# Side-chain changes in a minibinder against a YCII-related protein

The surface this binder covers is a helical face of the target, together with the neighbouring strands and loops and part of the C-terminal tail. It mixes nonpolar patches with polar and charged side chains. The target is a YCII-related domain-containing protein from a Phycisphaerales bacterium, and the sequence shown may be just one domain of it.

Target sequence: MKFVILLEKTASPDAFQAVVPDHVAYMDDLHRRGALIAGGPFQDGRGGMVIIEAGDAAAARAIAQADPFIARGVETYSLRTWMVLTPVGPELLTRDGT

Starting binder, 86 residues: MTLREKLKEHFERDPKNLSTPEGLREAIRILEESVDEHSPEEVASADHIFAFQFVAYLVYGLGDPEVTEEFERVLRKWWRKRRRAQ

Folding the sequences together gives this model.
């Protein structure tokens, strides 16, 4: 099942920056486990989105709550099950990356 | 040295590099050099993906328009090269 983790920044710039290395390491771990579908910051600098594969909502919540951004309280999150009805190519990016 | 190791060294040399236009412009230069030096298959690696993710968080957190524009130019270069590995 696909889930959307929608992140919203709640910390000062300095507090947020301190967690970024741990968050990126966690994303790499999810990627190695085959659980990371897509992720990255919003261009406005106020949050980001992580799309994951998980067996159920409890598993997805555990993945979200283990994210250093969430666990260390520098972002809040919402979690929603995403029903993918349109085709998805091998890459989500446009040809010019927008 | 991996791209992430190069970035780690840059940021550890001076913590202000995480949060100044000058420090982030150098990080962007490191990214661009790596994209230029590597094949499409190599830039599609986890090393490049998570290096770009790390710098993206810092750039968009800073909110400096000129740094953002330069980052996005390099990001588009990387995406174009990476698509060639498809």
């Amino acid at each position: 099942m696909k889930f959307v983790i929608l992140l919203e920044k709640t910390a000062s710039p300095d507090a947020f920056q301190a967690v970024v290395p741990d968050h990126v390491a966690y994303m790499d771990d999810l990627h190695r486990r085959g659980a990371l579908i897509a992720g990255g910051p919003f261009q406005d600098g106020r949050g980001g989105m992580v799309i994951i594969e998980a067996g159920d909502a409890a598993a997805a919540r555990a993945i979200a709550q283990a994210d250093p951004f969430i666990a260390r309280g520098v972002e809040t999150y919402s979690l929603r099950t995403w029903m993918v009805l349109t085709p998805v190519g091998p890459e989500l990016l446009t040809r010019d990356g927008t | 040295m991996t791209l992430r190791e190069k970035l780690k060294e840059h940021f550890e040399r001076d913590p202000k590099n995480l949060s100044t236009p000058e420090g982030l412009r150098e990080a962007i230069r490191i990214l661009e050099e790596s994209v230029d030096e590597h094949s499409p298959e190599e830039v599609a690696s986890a090393d490049h993906i998570f290096a770009f993710q790390f710098v993206a968080y810092l750039v968009y957190g800073l909110g400096d328009p000129e740094v953002t524009e330069e980052f996005e130019r390099v990001l588009r270069k990387w995406w174009r090269k990476r698509r060639r590995a498809q």

All structures and binding outcomes here come from computation, not from measurement. Each variant is made from the best design so far, called the parent, and is compared with it.

## 1. R4->H

R4, in the binder's first helix, forms a salt bridge with target D28. With histidine there, predicted affinity is far lower, and the parent stays.

H4 has no lasting contact with the target. Binder Y60 gains a hydrogen bond to target Q43, but contacts with target V24, P41 and G97 are lost. Histidine is shorter than arginine and mostly neutral, so it probably lacks both the reach and the charge to pair with D28.

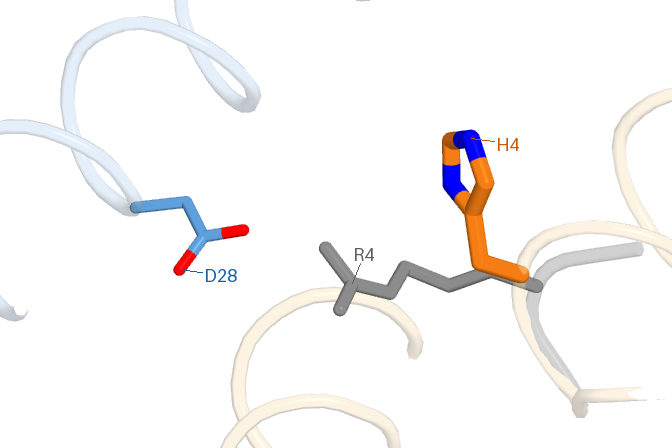
R4->H beside target D28, with the old side chain in gray, the new one in orange and the target in blue. In every panel, a dashed line is a polar contact in that particular model; the text follows the consensus of the predictions, so the two can differ.

## 2. Q53->A

Q53 sits on the binder's main interface helix, against target V24 and M27. Trimming it to alanine leaves predicted affinity about the same, so the change is not kept.

A53 only grazes V24. Binder Y57 picks up target V24, M27 and G40 while letting go of F16. The glutamine may contribute little, or the tyrosine may be compensating for its removal.

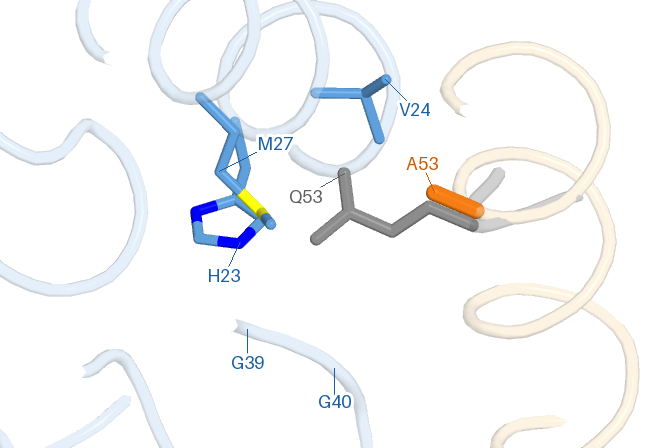
Q53->A with target H23, V24, M27, G39 and G40.

## 3. L18->M

L18, in the binder's second helix, only brushes target Q17. Methionine gives higher predicted affinity, and this variant becomes the parent.

M18 rests more fully against Q17, although binder W79 loses contact with target G97. A longer, unbranched, flexible side chain plausibly reaches this edge of the site more easily than leucine.

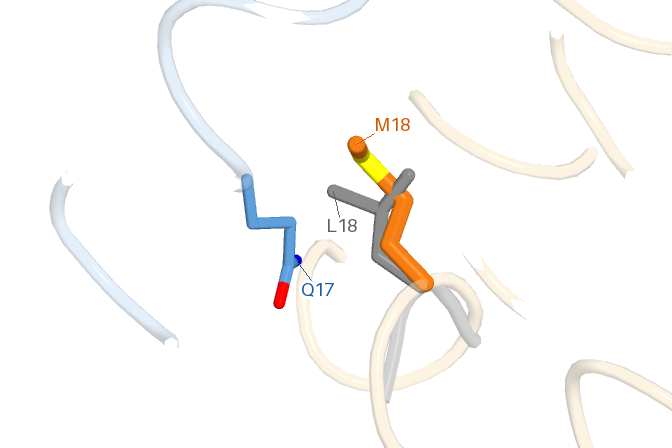
L18->M next to target Q17.

## 4. A56->I

On the main helix, binder A56 lies against target P41. Predicted affinity is lower with isoleucine, so alanine stays.

I56 still meets P41 but gains no new partner, and binder M18 comes away from target Q17. The likely problem is space: a bulky, beta-branched side chain over the proline ring could nudge the binder out of position.

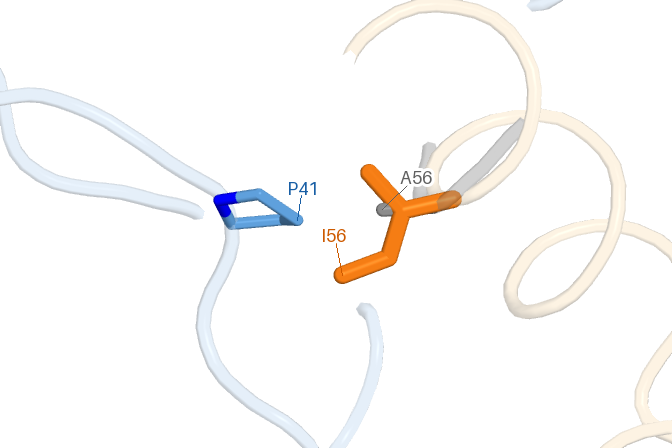
A56->I against target P41.

## 5. K16->E

Binder K16, in the second helix, has no persistent contact with the target. Reversing its charge makes no real difference to predicted affinity, and the parent is retained.

E16 does not engage the target either. The position seems too far from the interface for its charge to matter much.

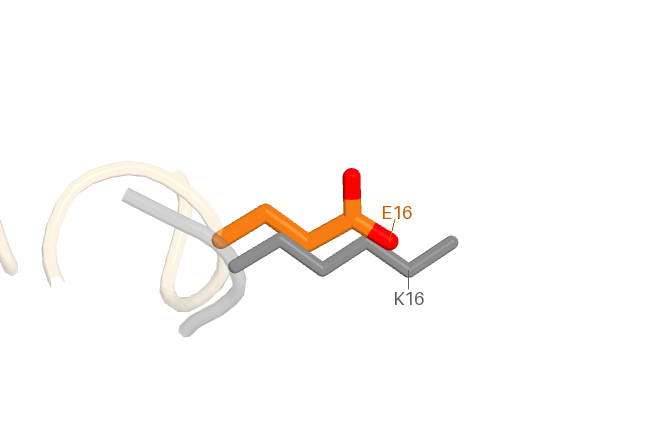
K16->E, with no target residue near enough to draw.

## 6. Q53->W

The parent still has glutamine at binder position 53, touching target V24 and M27. Predicted affinity is higher with tryptophan, which is carried forward alongside M18.

W53 keeps M27, extends to target L36, G39 and G40, and hydrogen-bonds to target H23, while binder Y57 gives up its own bond to that histidine. Glycines leave room for a flat ring to approach the backbone, and an indole offers both a broad nonpolar face and an NH donor. Since alanine was neutral here, the gain probably comes from filling space that neither smaller residue uses.

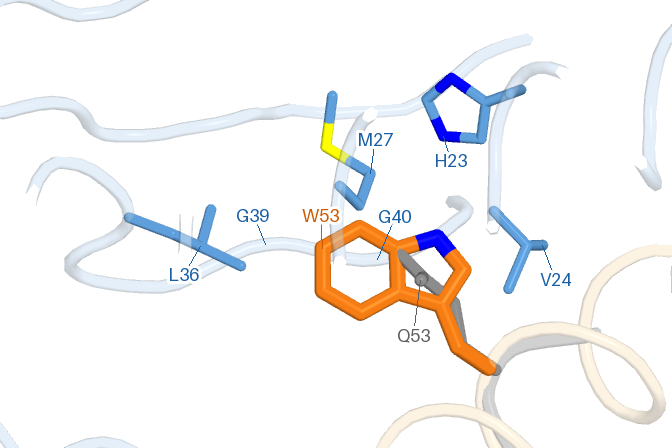
Q53->W among target H23, V24, M27, L36, G39 and G40.

## 7. W79->R

W79, in the binder's last helix, touches G97 in the target's tail. The arginine variant is level with the parent in predicted affinity and is set aside.

R79 finds no stable partner, and binder R83 loses target T94. That these losses cost so little suggests that this contact with the tail is peripheral.

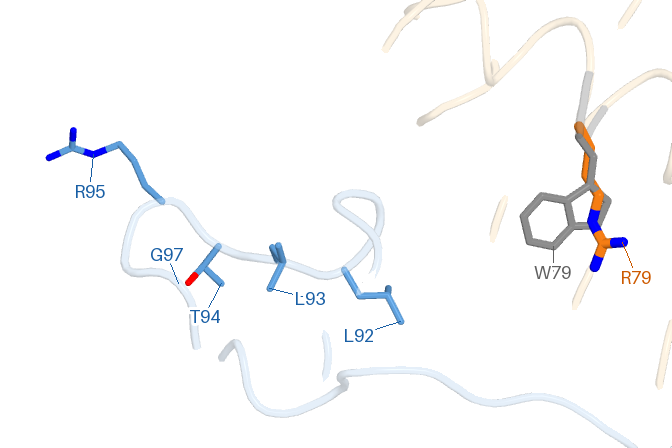
W79->R near target L92, L93, T94, R95 and G97.

## 8. S19->R

Binder S19, next to M18, makes only glancing contact with target Q17. Predicted affinity hardly moves with arginine, so serine remains.

R19 is just as loosely engaged. The backbone of binder M18 gains a hydrogen bond to Q17, and binder L58 settles against the same residue. Neither brings a net benefit, perhaps because an exposed glutamine is already well served by water.

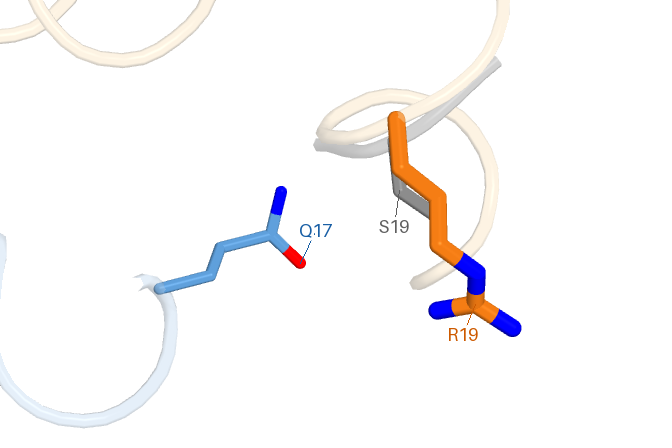
S19->R beside target Q17.

## 9. L58->V

L58, on the main helix, lightly touches target Q17 and V20 in this parent. Valine yields similar predicted affinity and is not adopted.

V58 keeps only a faint contact with Q17. The M18 backbone bond to Q17 appears again, and binder R83 loses target T94. Leucine seems to bury too little here for shortening it to matter.

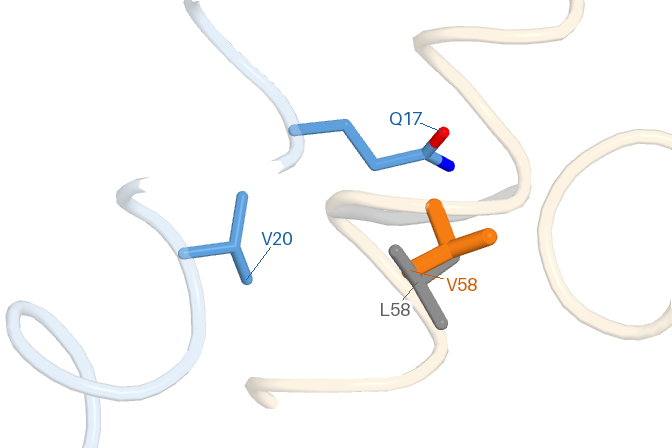
L58->V with target Q17 and V20.

## 10. F54->H

Binder F54, also on the main helix, covers target V20, P21 and V24. With histidine in its place, predicted affinity is essentially unchanged, and the parent stands.

H54 covers the same residues. A smaller, more polar ring does about as well, which suggests that the greasiness of phenylalanine is not essential here, even though its neighbours on the target are nonpolar.

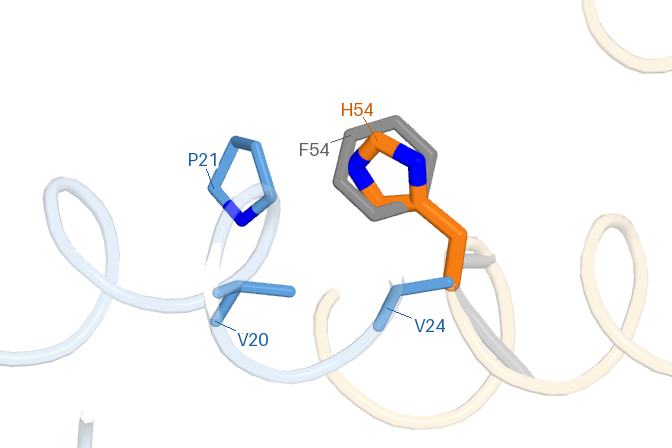
F54->H over target V20, P21 and V24.

## 11. W53->K

Binder W53 hydrogen-bonds to target H23 and lies against M27, L36, G39 and G40. Lysine makes predicted affinity far lower, so tryptophan is kept.

The modelled complex is too uncertain for its contacts to be read. A plausible explanation is that lysine both removes the ring and puts a charge into a largely nonpolar spot. Glutamine and alanine were tolerated here in earlier designs, so losing the ring is probably not the whole story.

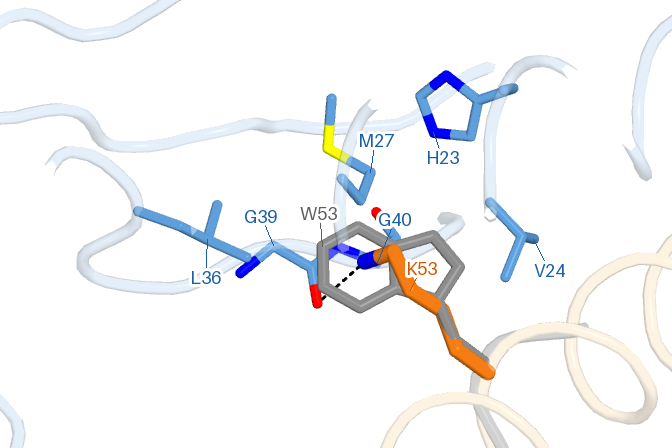
W53->K with target H23, V24, M27, L36, G39 and G40.

## 12. F54->E

The parent's F54 spans target V20, P21 and V24. Glutamate comes out with higher predicted affinity, giving a new parent that carries M18, W53 and E54.

E54 touches only V24. Binder L58 moves against target Q17, while binder M18 loses Q17 and R83 loses target T94. No new salt bridge or hydrogen bond appears, so the contacts do not explain the gain. Together with the histidine result, it may mean that this position is exposed enough to accept polar side chains.

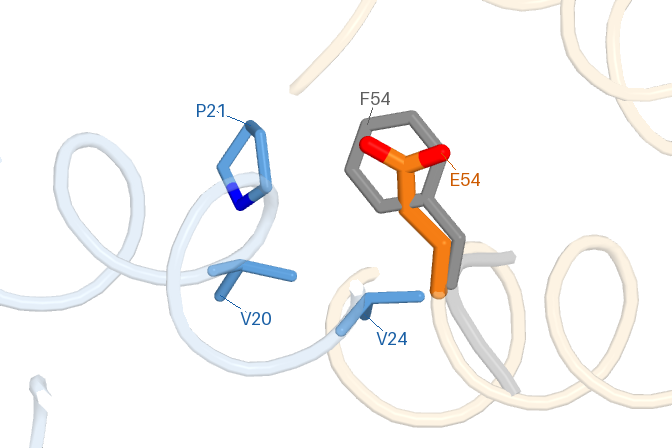
F54->E over target V20, P21 and V24.

## 13. R80->Y

R80, in the binder's last helix, just skims D96 in the target's tail. Tyrosine has no clear effect on predicted affinity and is not taken forward.

Y80 makes no sustained contact. Opposite charges near each other can look useful, but this loose arginine and aspartate pair apparently adds little.

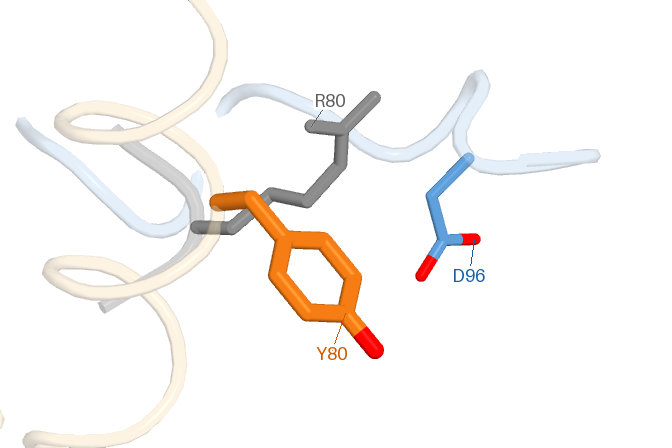
R80->Y near target D96.

## 14. F50->V

Binder F50, on the main helix, nestles among target V24, M27, D28, H31 and L36. Predicted affinity is much lower with valine, and phenylalanine stays.

V50 reaches only V24 and D28. Binder W53 picks up V24 but loses its hydrogen bond to target H23, and binder Y57 loses target G40. Valine is nonpolar but probably too short to fill this site, and the disturbance seems to spread to the aromatic residues further along the helix.

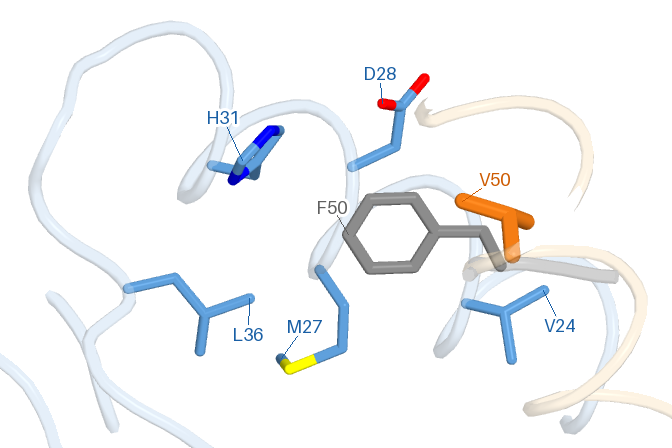
F50->V among target V24, M27, D28, H31 and L36.

## 15. E72->D

From the binder's last helix, E72 hydrogen-bonds to target Q43. Aspartate matches it in predicted affinity, near enough, and the parent is unchanged.

D72 makes the same bond. The geometry appears forgiving enough for a carboxylate one carbon shorter to reach the glutamine.

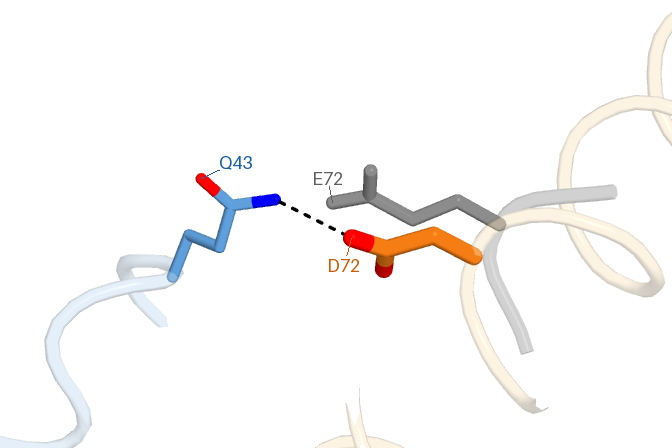
E72->D with target Q43.

## 16. E72->Q

This change again replaces binder E72, the hydrogen-bond partner of target Q43. The result is lower predicted affinity, so glutamate is retained.

Q72 still bonds to Q43, while binder W53 gains target V24 and Y57 loses target G40. Aspartate keeps the charge and is tolerated, whereas glutamine keeps the length and is not, so charge is the likelier requirement. A carboxylate may simply accept the hydrogen bond more strongly than a neutral amide.

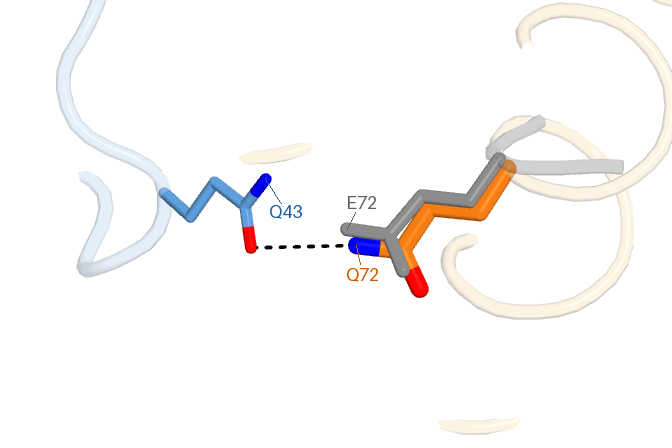
E72->Q with target Q43.

## 17. A56->K

Binder A56 still sits directly against target P41. With lysine, predicted affinity is far lower, and the change is dropped.

K56 touches P41, but the neighbouring binder residues suffer: W53 loses its bond to target H23, Y57 loses G40 and Y60 loses P41. Isoleucine was also unfavourable here, which points to crowding as the shared cause. Lysine's charge may add a further penalty.

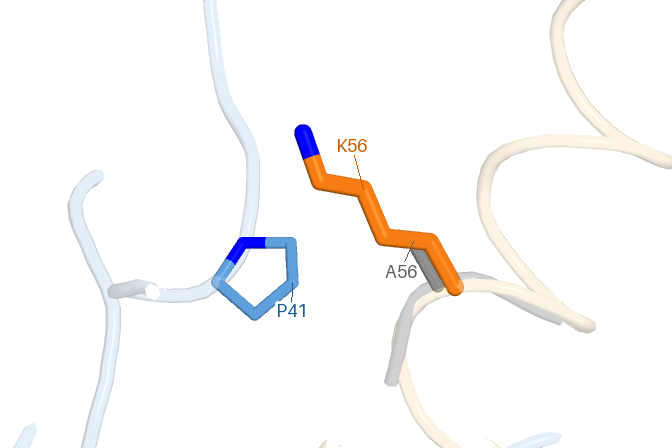
A56->K against target P41.

## The best design and what this target wants

The best design is L18->M/Q53->W/F54->E. Its predicted affinity is far higher than that of the starting binder, and its interface is modelled with confidence.

Final sequence: MTLREKLKEHFERDPKNMSTPEGLREAIRILEESVDEHSPEEVASADHIFAFWEVAYLVYGLGDPEVTEEFERVLRKWWRKRRRAQ

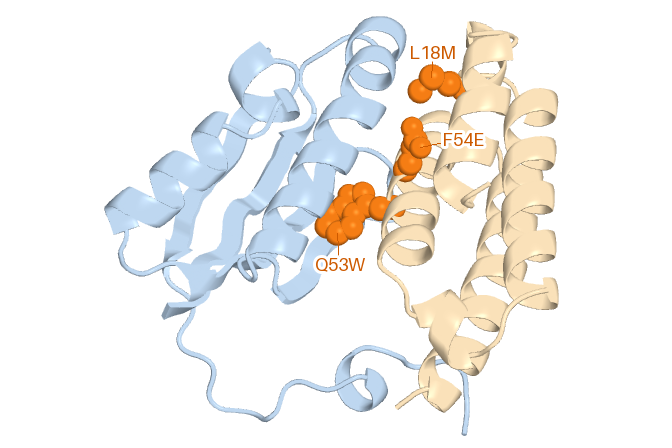
The whole final complex, with the target in pale blue, the binder in pale orange and the side chains that differ from the start as orange spheres.

The predictions favor an interface built on large aromatic side chains along the binder's main helix. F50 fills the site between target V24, M27, D28, H31 and L36, while W53 lies over target G39 and G40 and bonds to H23. Binder Y57 and Y60 continue this surface across target P41, though neither is varied here. Among these rings, position 56 does best as a small alanine.

Around that core, the predictions favor arginine at binder position 4 for target D28, and either acidic residue at 72 for target Q43. They also prefer glutamate at 54, for unclear reasons, and methionine at 18, which meets target P21 in the final model. Binder positions 16, 19, 58, 79 and 80 are indifferent to the changes tried.

The changes predicted to cost affinity, and so the ones to avoid, are shrinking F50, putting lysine at 53, adding bulk at 56, and removing the charge from 4 or 72.